# An antibody Fv against an HTH cro/C1-type domain protein

The starting design is an antibody Fv that sits across two helices and the C-terminal tail of an HTH cro/C1-type domain-containing protein from Pseudomonadota.

Target: MDAGLAFGKILRERRKLAGLTQEKLALEADVQRNYVSLIERGVHQPTINVIFKLAAALKCQPSALIADVEAIANEAVET

Starting design: VH: QVQLVQSGAEVKKPGASVKVSCKAFGYTFTHHYMHWVRQAPGQGLEWVGWIFLFNGRTNYAQKFQGRVTMTRDTSISTAYMELSRLRSDDTAVYYCARLYMKIDALNIWGQGTMVTVSS VL: DIQMTQSPSSVSASVGDRVTIACRASESENSVFNWYQQRPGKAPQLLIYATSNLHSGVPSRFSGSGSGTDFTLTINSLQPEDFATYYCQQYRSNIDTFGGGTKLEIK

The two are predicted to dock like this:
């Protein structure tokens, strides 16, 4: 799976588990709401600085986000 | 071959607990979410929750909060679902199913485990 | 709460018939819609993912369509192995919601 798409899926899941809307996450992370939407859909990839901001807003480590992303990016390919 | 093999049928009394196992074969166990879905006799499918097999994070349907615990043992590629304080309306077939996150669908299902709760 | 309404609850049809099954979601934002087939006494199997994509090994007589909150599964030229129960599913990253099912029976 593309790493940007994987990041978007993990971000959306963790955001929803935290009970946050895209707007609330964007406010907490000091980014535009539309940017959160684009990242979650895999249209845009976040910069390293944005990953740190999003992790802080989600109250998790940036390394935890990236570890999750690595795991699902390498999920078994169905053939 | 890729497959999920579940533990055998269980008969329990109200108030007891049950722990169903789901062993994975033929793929890297830890890179997936495992969902649990149940089906009461003659009824439809009902989502119980998921576990992320990589790190053990869980999400449970609100109906099961406080009664269900999902765990895994990565050394034997096995996921578990434990349901406590059983009642007769927990009688169902319990399925484990692997999420294929690329397509957001449950693409591999276990054979199901019948849990019967009767006095 | 997300609700999925599936209709009809049962259909009686003959081999060779065309059958359409409908599913309606109460909400559709940030959702993926899938279809599963469950043969009697068996586990469900993925049939269609993301509205219209056939899962590997699914015959082309199956098709899916829909948009917004309204989705359909169509089976053209029914075969004996198609007599089963069909479930729609909405997937949103933290909730799976299944329709009530449609039992397809031989006439």
């Amino acid at each position: 799976m593309d790493a940007g798409l994987a990041f978007g899926k993990i971000l959306r899941e963790r955001r929803k588990l935290a009970g946050l809307t895209q707007e609330k996450l964007a406010l907490e992370a000091d980014v535009q709401r539309n940017y959160v939407s684009l990242i979650e859909r895999g249209v845009h990839q976040p910069t390293i600085n944005v990953i740190f901001k999003l992790a802080a807003a989600l109250k998790c480590q940036p390394s935890a986000l990236i570890a999750d992303v690595e795991a699902i990016a390498n999920e078994a390919v169905e053939t | 071959q890729v497959q999920l093999v579940q533990s055998g049928a269980e008969v329990k009394k109200p108030g007891a607990s049950v722990k169903v196992s789901c062993k994975a074969f033929g793929y890297t166990f830890t890179h997936h979410y495992m969902h649990w879905v149940r089906q009461a006799p003659g009824q439809g499918l009902e989502w119980v929750g998921w576990i992320f097999l990589f790190n053990g994070r869980t999400n449970y349907a609100q109906k099961f909060q406080g009664r269900v615990t999902m765990t895994r043992d990565t050394s034997i590629s096995t996921a578990y679902m434990e349901l406590s304080r059983l009642r007769s309306d927990d009688t169902a077939v319990y399925y484990c199913a692997r999420l294929y996150m690329k397509i957001d669908a449950l693409n591999i299902w276990g054979q199901g485990t019948m849990v019967t709760v009767s006095s | 709460d997300i609700q999925m309404t599936q209709s009809p609850s049962s259909v009686s049809a003959s081999v060779g018939d065309r059958v359409t099954i409908a599913c309606r979601a109460s909400e559709s934002e940030n959702s993926v819609f899938n279809w599963y087939q469950q043969r009697p006494g068996k586990a469900p199997q993925l049939l269609i993912y993301a509205t219209s994509n056939l899962h590997s090994g699914v015959p082309s007589r199956f098709s899916g369509s829909g948009s917004g909150t309204d989705f359909t599964l169509t089976i053209n030229s029914l075969q004996p192995e198609d007599f089963a129960t069909y479930y729609c599913q909405q997937y949103r990253s933290n909730i799976d919601t299944f329709g009530g099912g449609t039992k397809l029976e031989i006439k």

All structures and outcomes here are computed rather than measured, so real binding may differ. Numbering is sequential along each chain; binder residues carry VH or VL, and unlabelled residues are the target's.

CDR-H2 spans the helices near Glu13 and Asp68, while CDR-H1 and CDR-H3 meet the tail around Glu75. VL contributes mainly at Arg12.

## The helix faces and the adjoining tail

VH Asn59Trp, in CDR-H2, comes out far behind the starting design in the prediction. The asparagine rests against Leu17, whereas the mutant cannot be placed reliably on the target. The indole may be too bulky here.

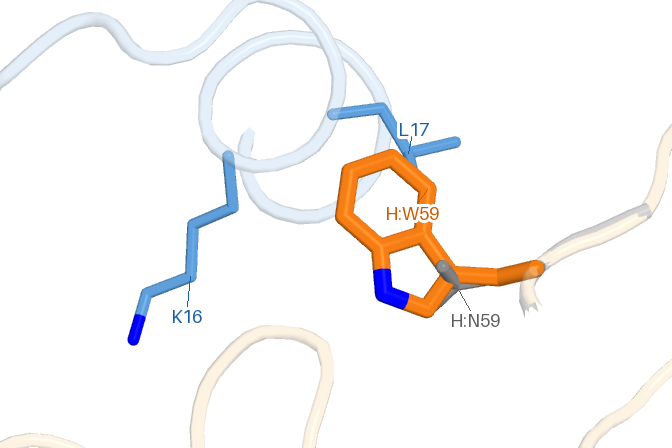
VH Asn59Trp overlaid on the earlier pose near Lys16 and Leu17, with the old side chain gray, the new one orange and target residues blue. Here and below, any dashes link polar atoms that lie close in one sampled model; the text follows the consensus of the predictions, so the two can differ.

Pairing VH Asn107Asp with VL Ser93Asp sharply reduces predicted binding. VH Asn107 hydrogen-bonds to Glu78 and VL Ser93 lies against Arg12, but the mutant has no dependable binding mode. Repulsion from Glu78 is plausible, though either swap could be responsible.

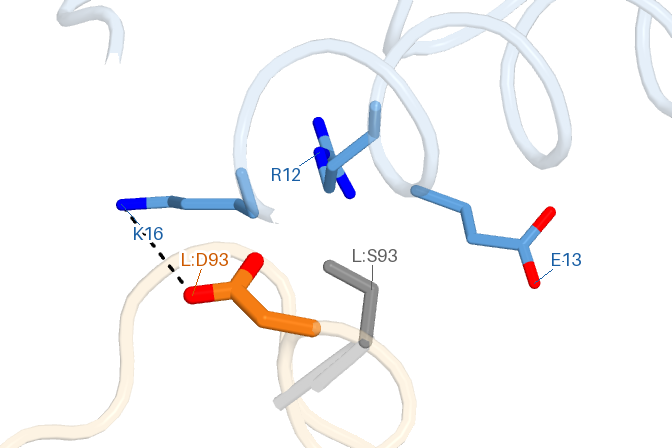
VL Ser93Asp with target Arg12, Glu13 and Lys16.

With VH His32Tyr and VL His55Arg, predicted binding is essentially unchanged. The tyrosine preserves the histidine's contact with Glu75 and its hydrogen bond to the Ala76 backbone, though not its packing on Ala76. VL His55 only grazes Glu78, and the arginine finds no lasting partner. The starting design stays.

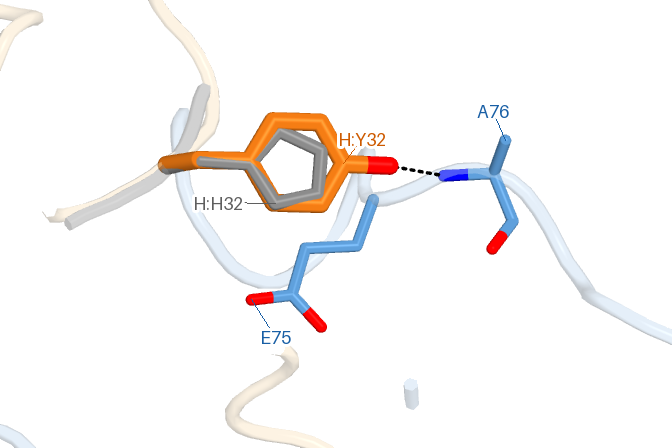
VH His32Tyr beside target Glu75 and Ala76.

VH His31Met plus VH Tyr33Lys, both in CDR-H1, is expected to hurt badly. The histidine lies on Ala71, Asn74 and Glu75, and the tyrosine packs against Glu13 and hydrogen-bonds to it. The mutant's placement is uncertain. Lysine could pair with Glu13 in principle, but charge apparently cannot make up for losing both rings.

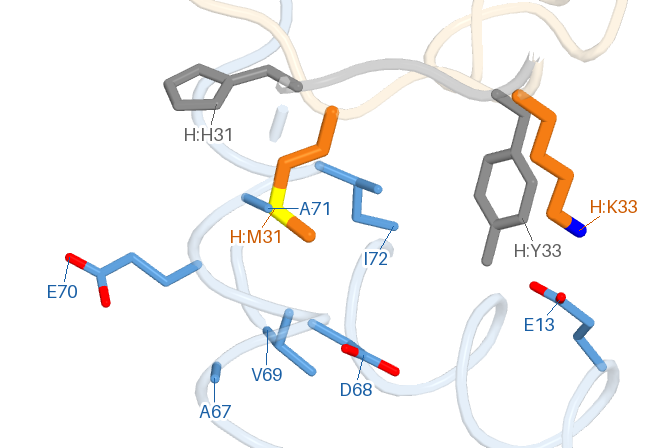
VH His31Met and VH Tyr33Lys overlaid on the earlier pose, with target Glu13 and Ala67 through Ile72.

## CDR-H3 and its neighbours along the tail

VH His32Tyr with VH Lys102Arg comes out ahead in the prediction and becomes the best design so far. The tyrosine behaves as before. The arginine retains the lysine's main-chain hydrogen bond to Glu75, adds a side-chain bond to that residue's backbone, and takes over the Met1 contact from VH Met101. Since the earlier pair containing VH Tyr32 changes little, arginine is the likelier contributor, although it is not tested alone.

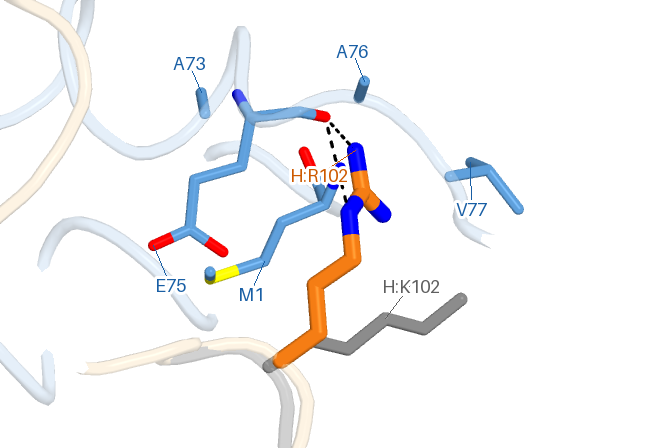
VH Lys102Arg among target Met1, Glu75, Ala76 and Val77.

Predicted binding drops steeply when VH Phe52Tyr and VH Asn107Lys are added. The phenylalanine packs against Asp68 and Ile72, and the asparagine bonds to Glu78; no convincing complex emerges for the mutant. The extra hydroxyl may crowd the helix, or lysine may fit poorly despite its complementary charge.

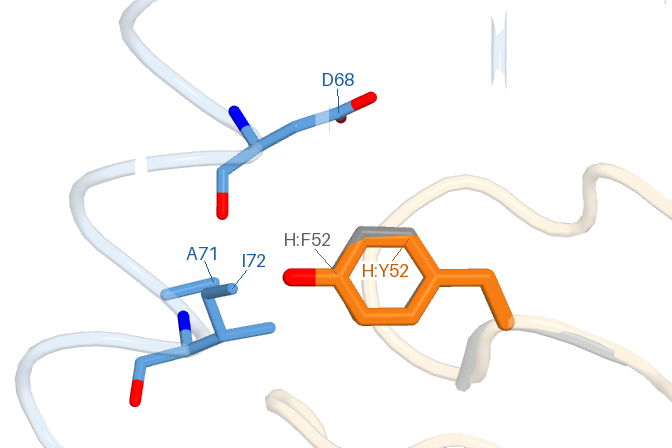
VH Phe52Tyr overlaid on the earlier pose near target Asp68, Ala71 and Ile72.

The mutant carrying VH Tyr100Asn and VH Arg102Leu falls far behind in the prediction. The tyrosine lies along Glu75 and Glu78 and bonds to the backbone of Ala76 and Glu78, while the shorter asparagine scarcely reaches Glu78. Leucine touches Met1 and Val77 but loses the bonds to Glu75. CDR-H1 also loses backbone bonds, suggesting that the whole hold on the tail loosens.

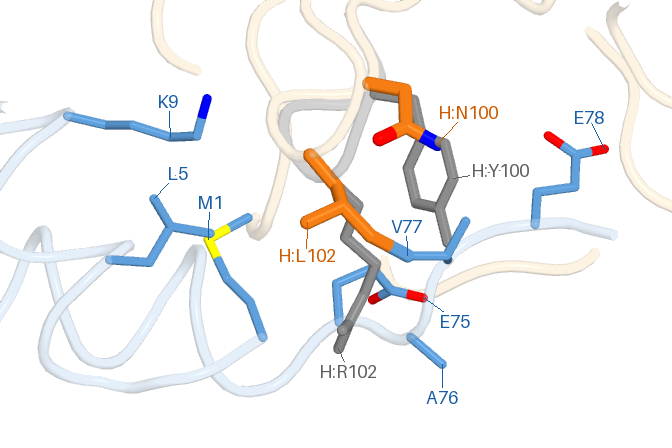
VH Tyr100Asn and VH Arg102Leu with target Met1, Lys9 and Glu75 through Glu78.

On its own, VH Arg98Tyr greatly reduces predicted binding. In the best design so far, this arginine at the base of CDR-H3 forms a salt bridge with Glu78. A neutral ring cannot replace that pairing, which may be why the mutant has no well-defined position on the target.

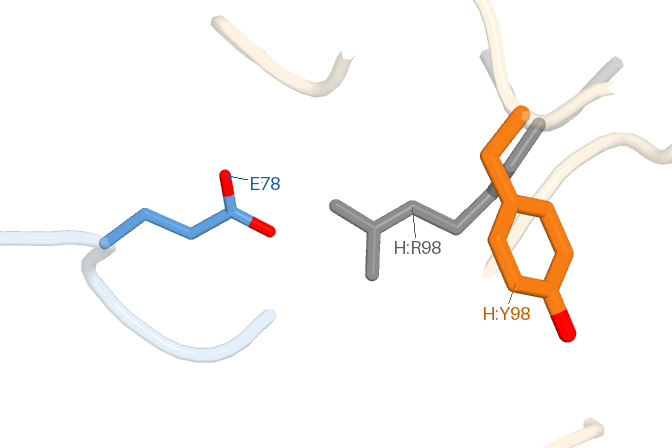
VH Arg98Tyr overlaid on the earlier pose beside target Glu78.

## CDR-H2 and CDR-L1 on the helices

VH Phe54Leu is expected to help and is carried forward. Phenylalanine covers Ala67 and Ala71; leucine settles on Ala67, and VH Tyr33 gains a contact with Ile10. A smaller hydrophobic side chain may sit more comfortably on this alanine patch.

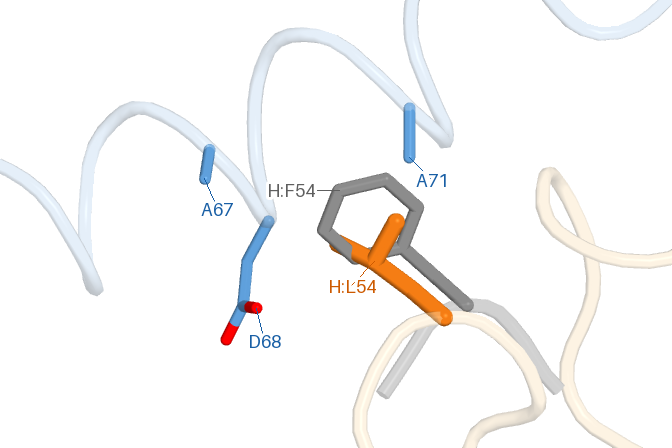
VH Phe54Leu against target Ala67, Asp68 and Ala71.

Swapping in VH Trp50Tyr improves predicted binding, and this change is also kept. Both rings pack against Glu13, but the tyrosine adds a hydrogen bond to it, as does VL Asn94. VH Arg57 now reaches Leu17, although the Ile10 contact lapses. The gain probably reflects better hydrogen bonding around the Glu13 carboxylate.

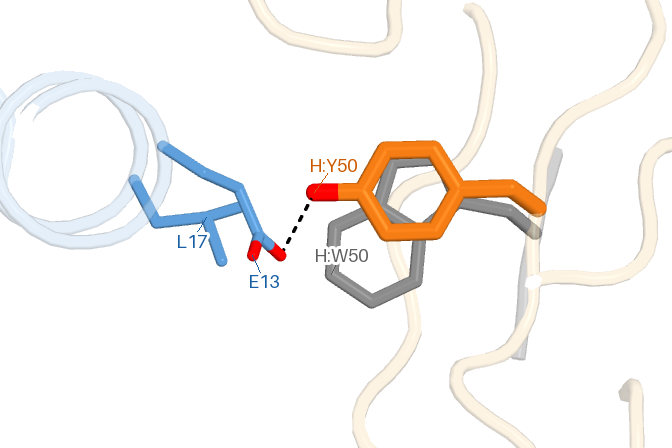
VH Trp50Tyr with target Glu13 and Leu17.

VL Asn30Gly leaves predicted binding about the same and is not retained. The asparagine packs against Arg12 and hydrogen-bonds to it, whereas glycine hardly makes contact. That interaction seems to contribute little.

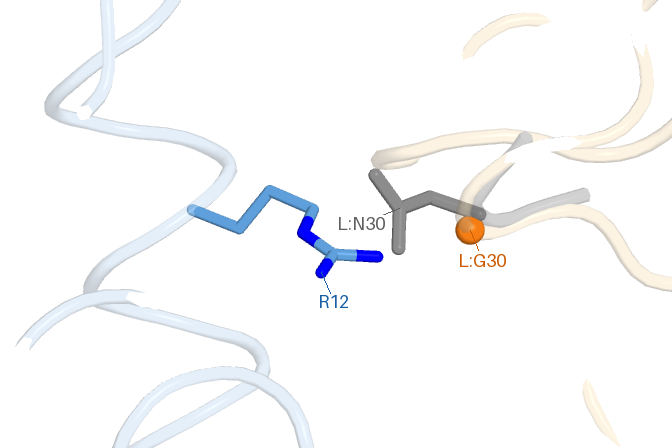
VL Asn30Gly next to target Arg12.

The prediction puts VH Phe52Met behind the best design so far. Where the ring sits against Asp68 and Ile72, methionine only brushes them and Ala71, and VL Asn94 loses its bond to Glu13. A flexible chain seems a poor substitute for a flat aromatic face, even with a new bond from VL Ser56 to the Thr79 backbone.

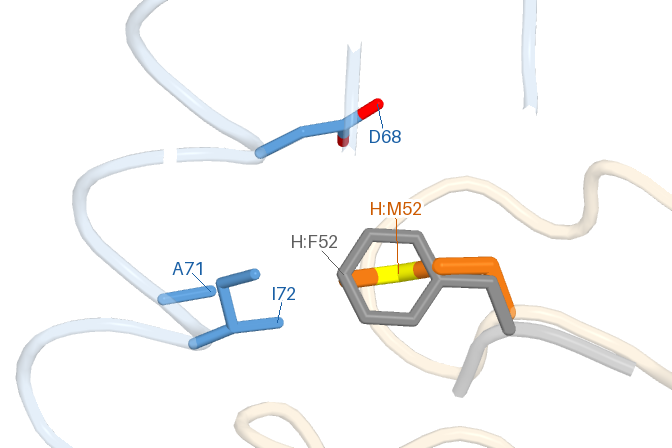
VH Phe52Met facing target Asp68, Ala71 and Ile72.

## Across the VH loops

Together, VH His31Asn and VH Leu99Met improve predicted binding, and both are kept. Like the histidine in the preceding best design, asparagine touches Ala71 and Asn74 and bonds to the Asn74 backbone. Methionine, like leucine, only skims Glu75. Elsewhere, VH Met101 gains packing on Glu75, and CDR-L3 shifts its contacts from Glu13 toward Lys16. These changes do not clearly explain the gain or single out either swap.

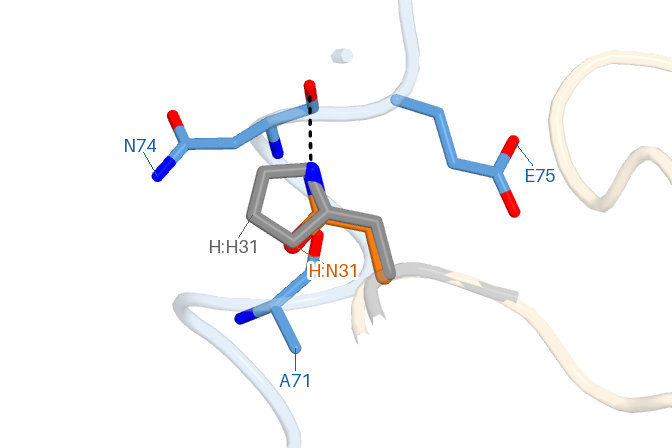
VH His31Asn near target Ala71, Asn74 and Glu75.

Combining VH Asn59Phe with VH Arg102Ser is expected to hurt. Phenylalanine maintains the Leu17 contact. Serine still bonds to Glu75 but gives up Met1 and the side-chain bond to the Glu75 backbone, while VH Met101 stops packing against Ile72 and Glu75. Lost reach in CDR-H3 is a reasonable explanation, though the phenylalanine may share the blame.

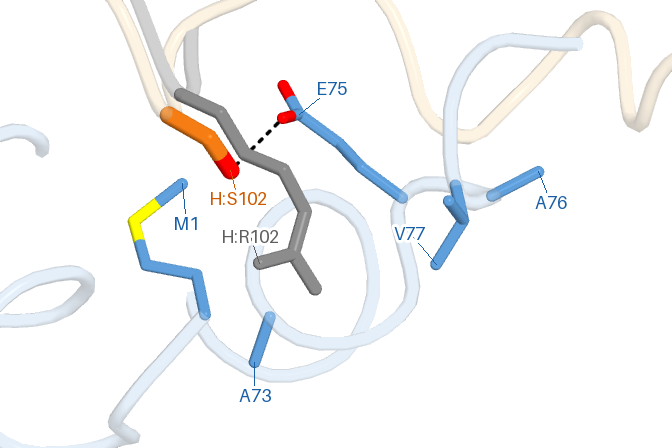
VH Arg102Ser with target Met1, Glu75, Ala76 and Val77.

VH Tyr50Ile with VH Tyr100Arg lands far behind in the prediction. Isoleucine loses hold of Glu13, and the salt bridge from VH Arg57 to Glu13 goes too. The new arginine touches Glu78 but lacks the tyrosine's Glu75 packing and backbone bonds. Both sites appear to suffer, even though a positive charge looks attractive beside the acidic tail.

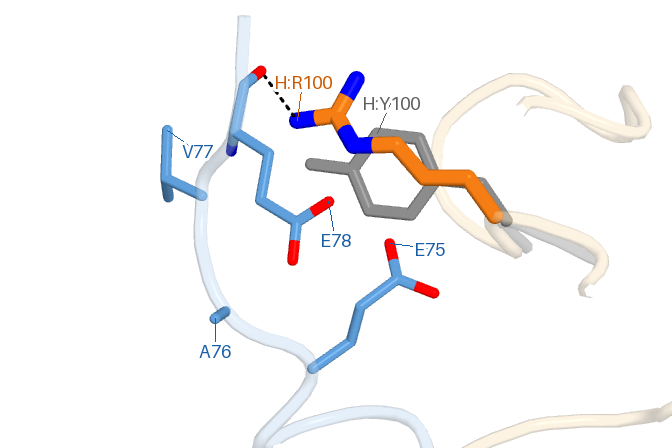
VH Tyr100Arg along target Glu75 through Glu78.

## What the target wants from a binder

The best design overall carries VH His31Asn, His32Tyr, Trp50Tyr, Phe54Leu, Leu99Met and Lys102Arg, with VL unchanged. It comes out far ahead of the start in the prediction.

Final design: VH: QVQLVQSGAEVKKPGASVKVSCKAFGYTFTNYYMHWVRQAPGQGLEWVGYIFLLNGRTNYAQKFQGRVTMTRDTSISTAYMELSRLRSDDTAVYYCARMYMRIDALNIWGQGTMVTVSS VL: DIQMTQSPSSVSASVGDRVTIACRASESENSVFNWYQQRPGKAPQLLIYATSNLHSGVPSRFSGSGSGTDFTLTINSLQPEDFATYYCQQYRSNIDTFGGGTKLEIK

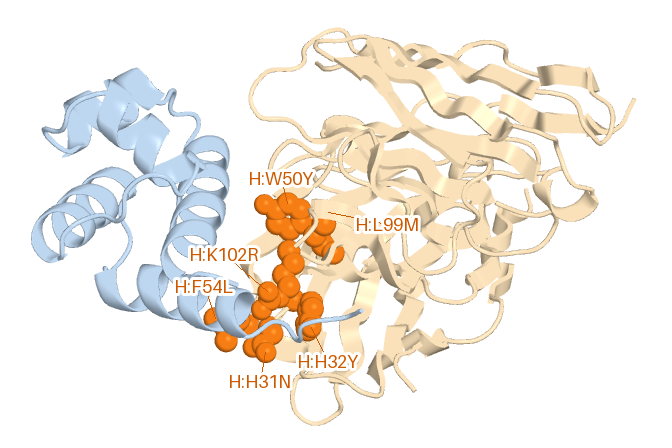
The final complex, with the target pale blue, the binder pale orange and side chains that differ from the start as orange spheres.

Along the tail, the predictions favor side chains that can hydrogen-bond to the target backbone, as VH Tyr32, VH Tyr100 and VH Arg102 do. Glu78 is best served by the charge of VH Arg98, with a neutral hydrogen bond from VH Asn107 alongside.

On the helices, they favor hydroxyl-bearing rings at VH 33 and VH 50 around Glu13, phenylalanine at VH 52 against Asp68 and Ile72, and the smaller leucine at VH 54 on the alanine patch. Salt bridges from VH Arg57 to Glu13 and Asp68, and from VH Asp104 to Lys9, complete the modelled interface, though neither residue is varied. VL Asn30 appears dispensable.

The predictions argue against large rings at VH 59, a flexible chain at VH 52, either charge at VH 107, short side chains at VH 102, and replacing the interface tyrosines, although most of these warnings rest on paired swaps. Opposite charge alone is a poor guide: a new side chain should also preserve the packing and hydrogen bonds of the one it replaces.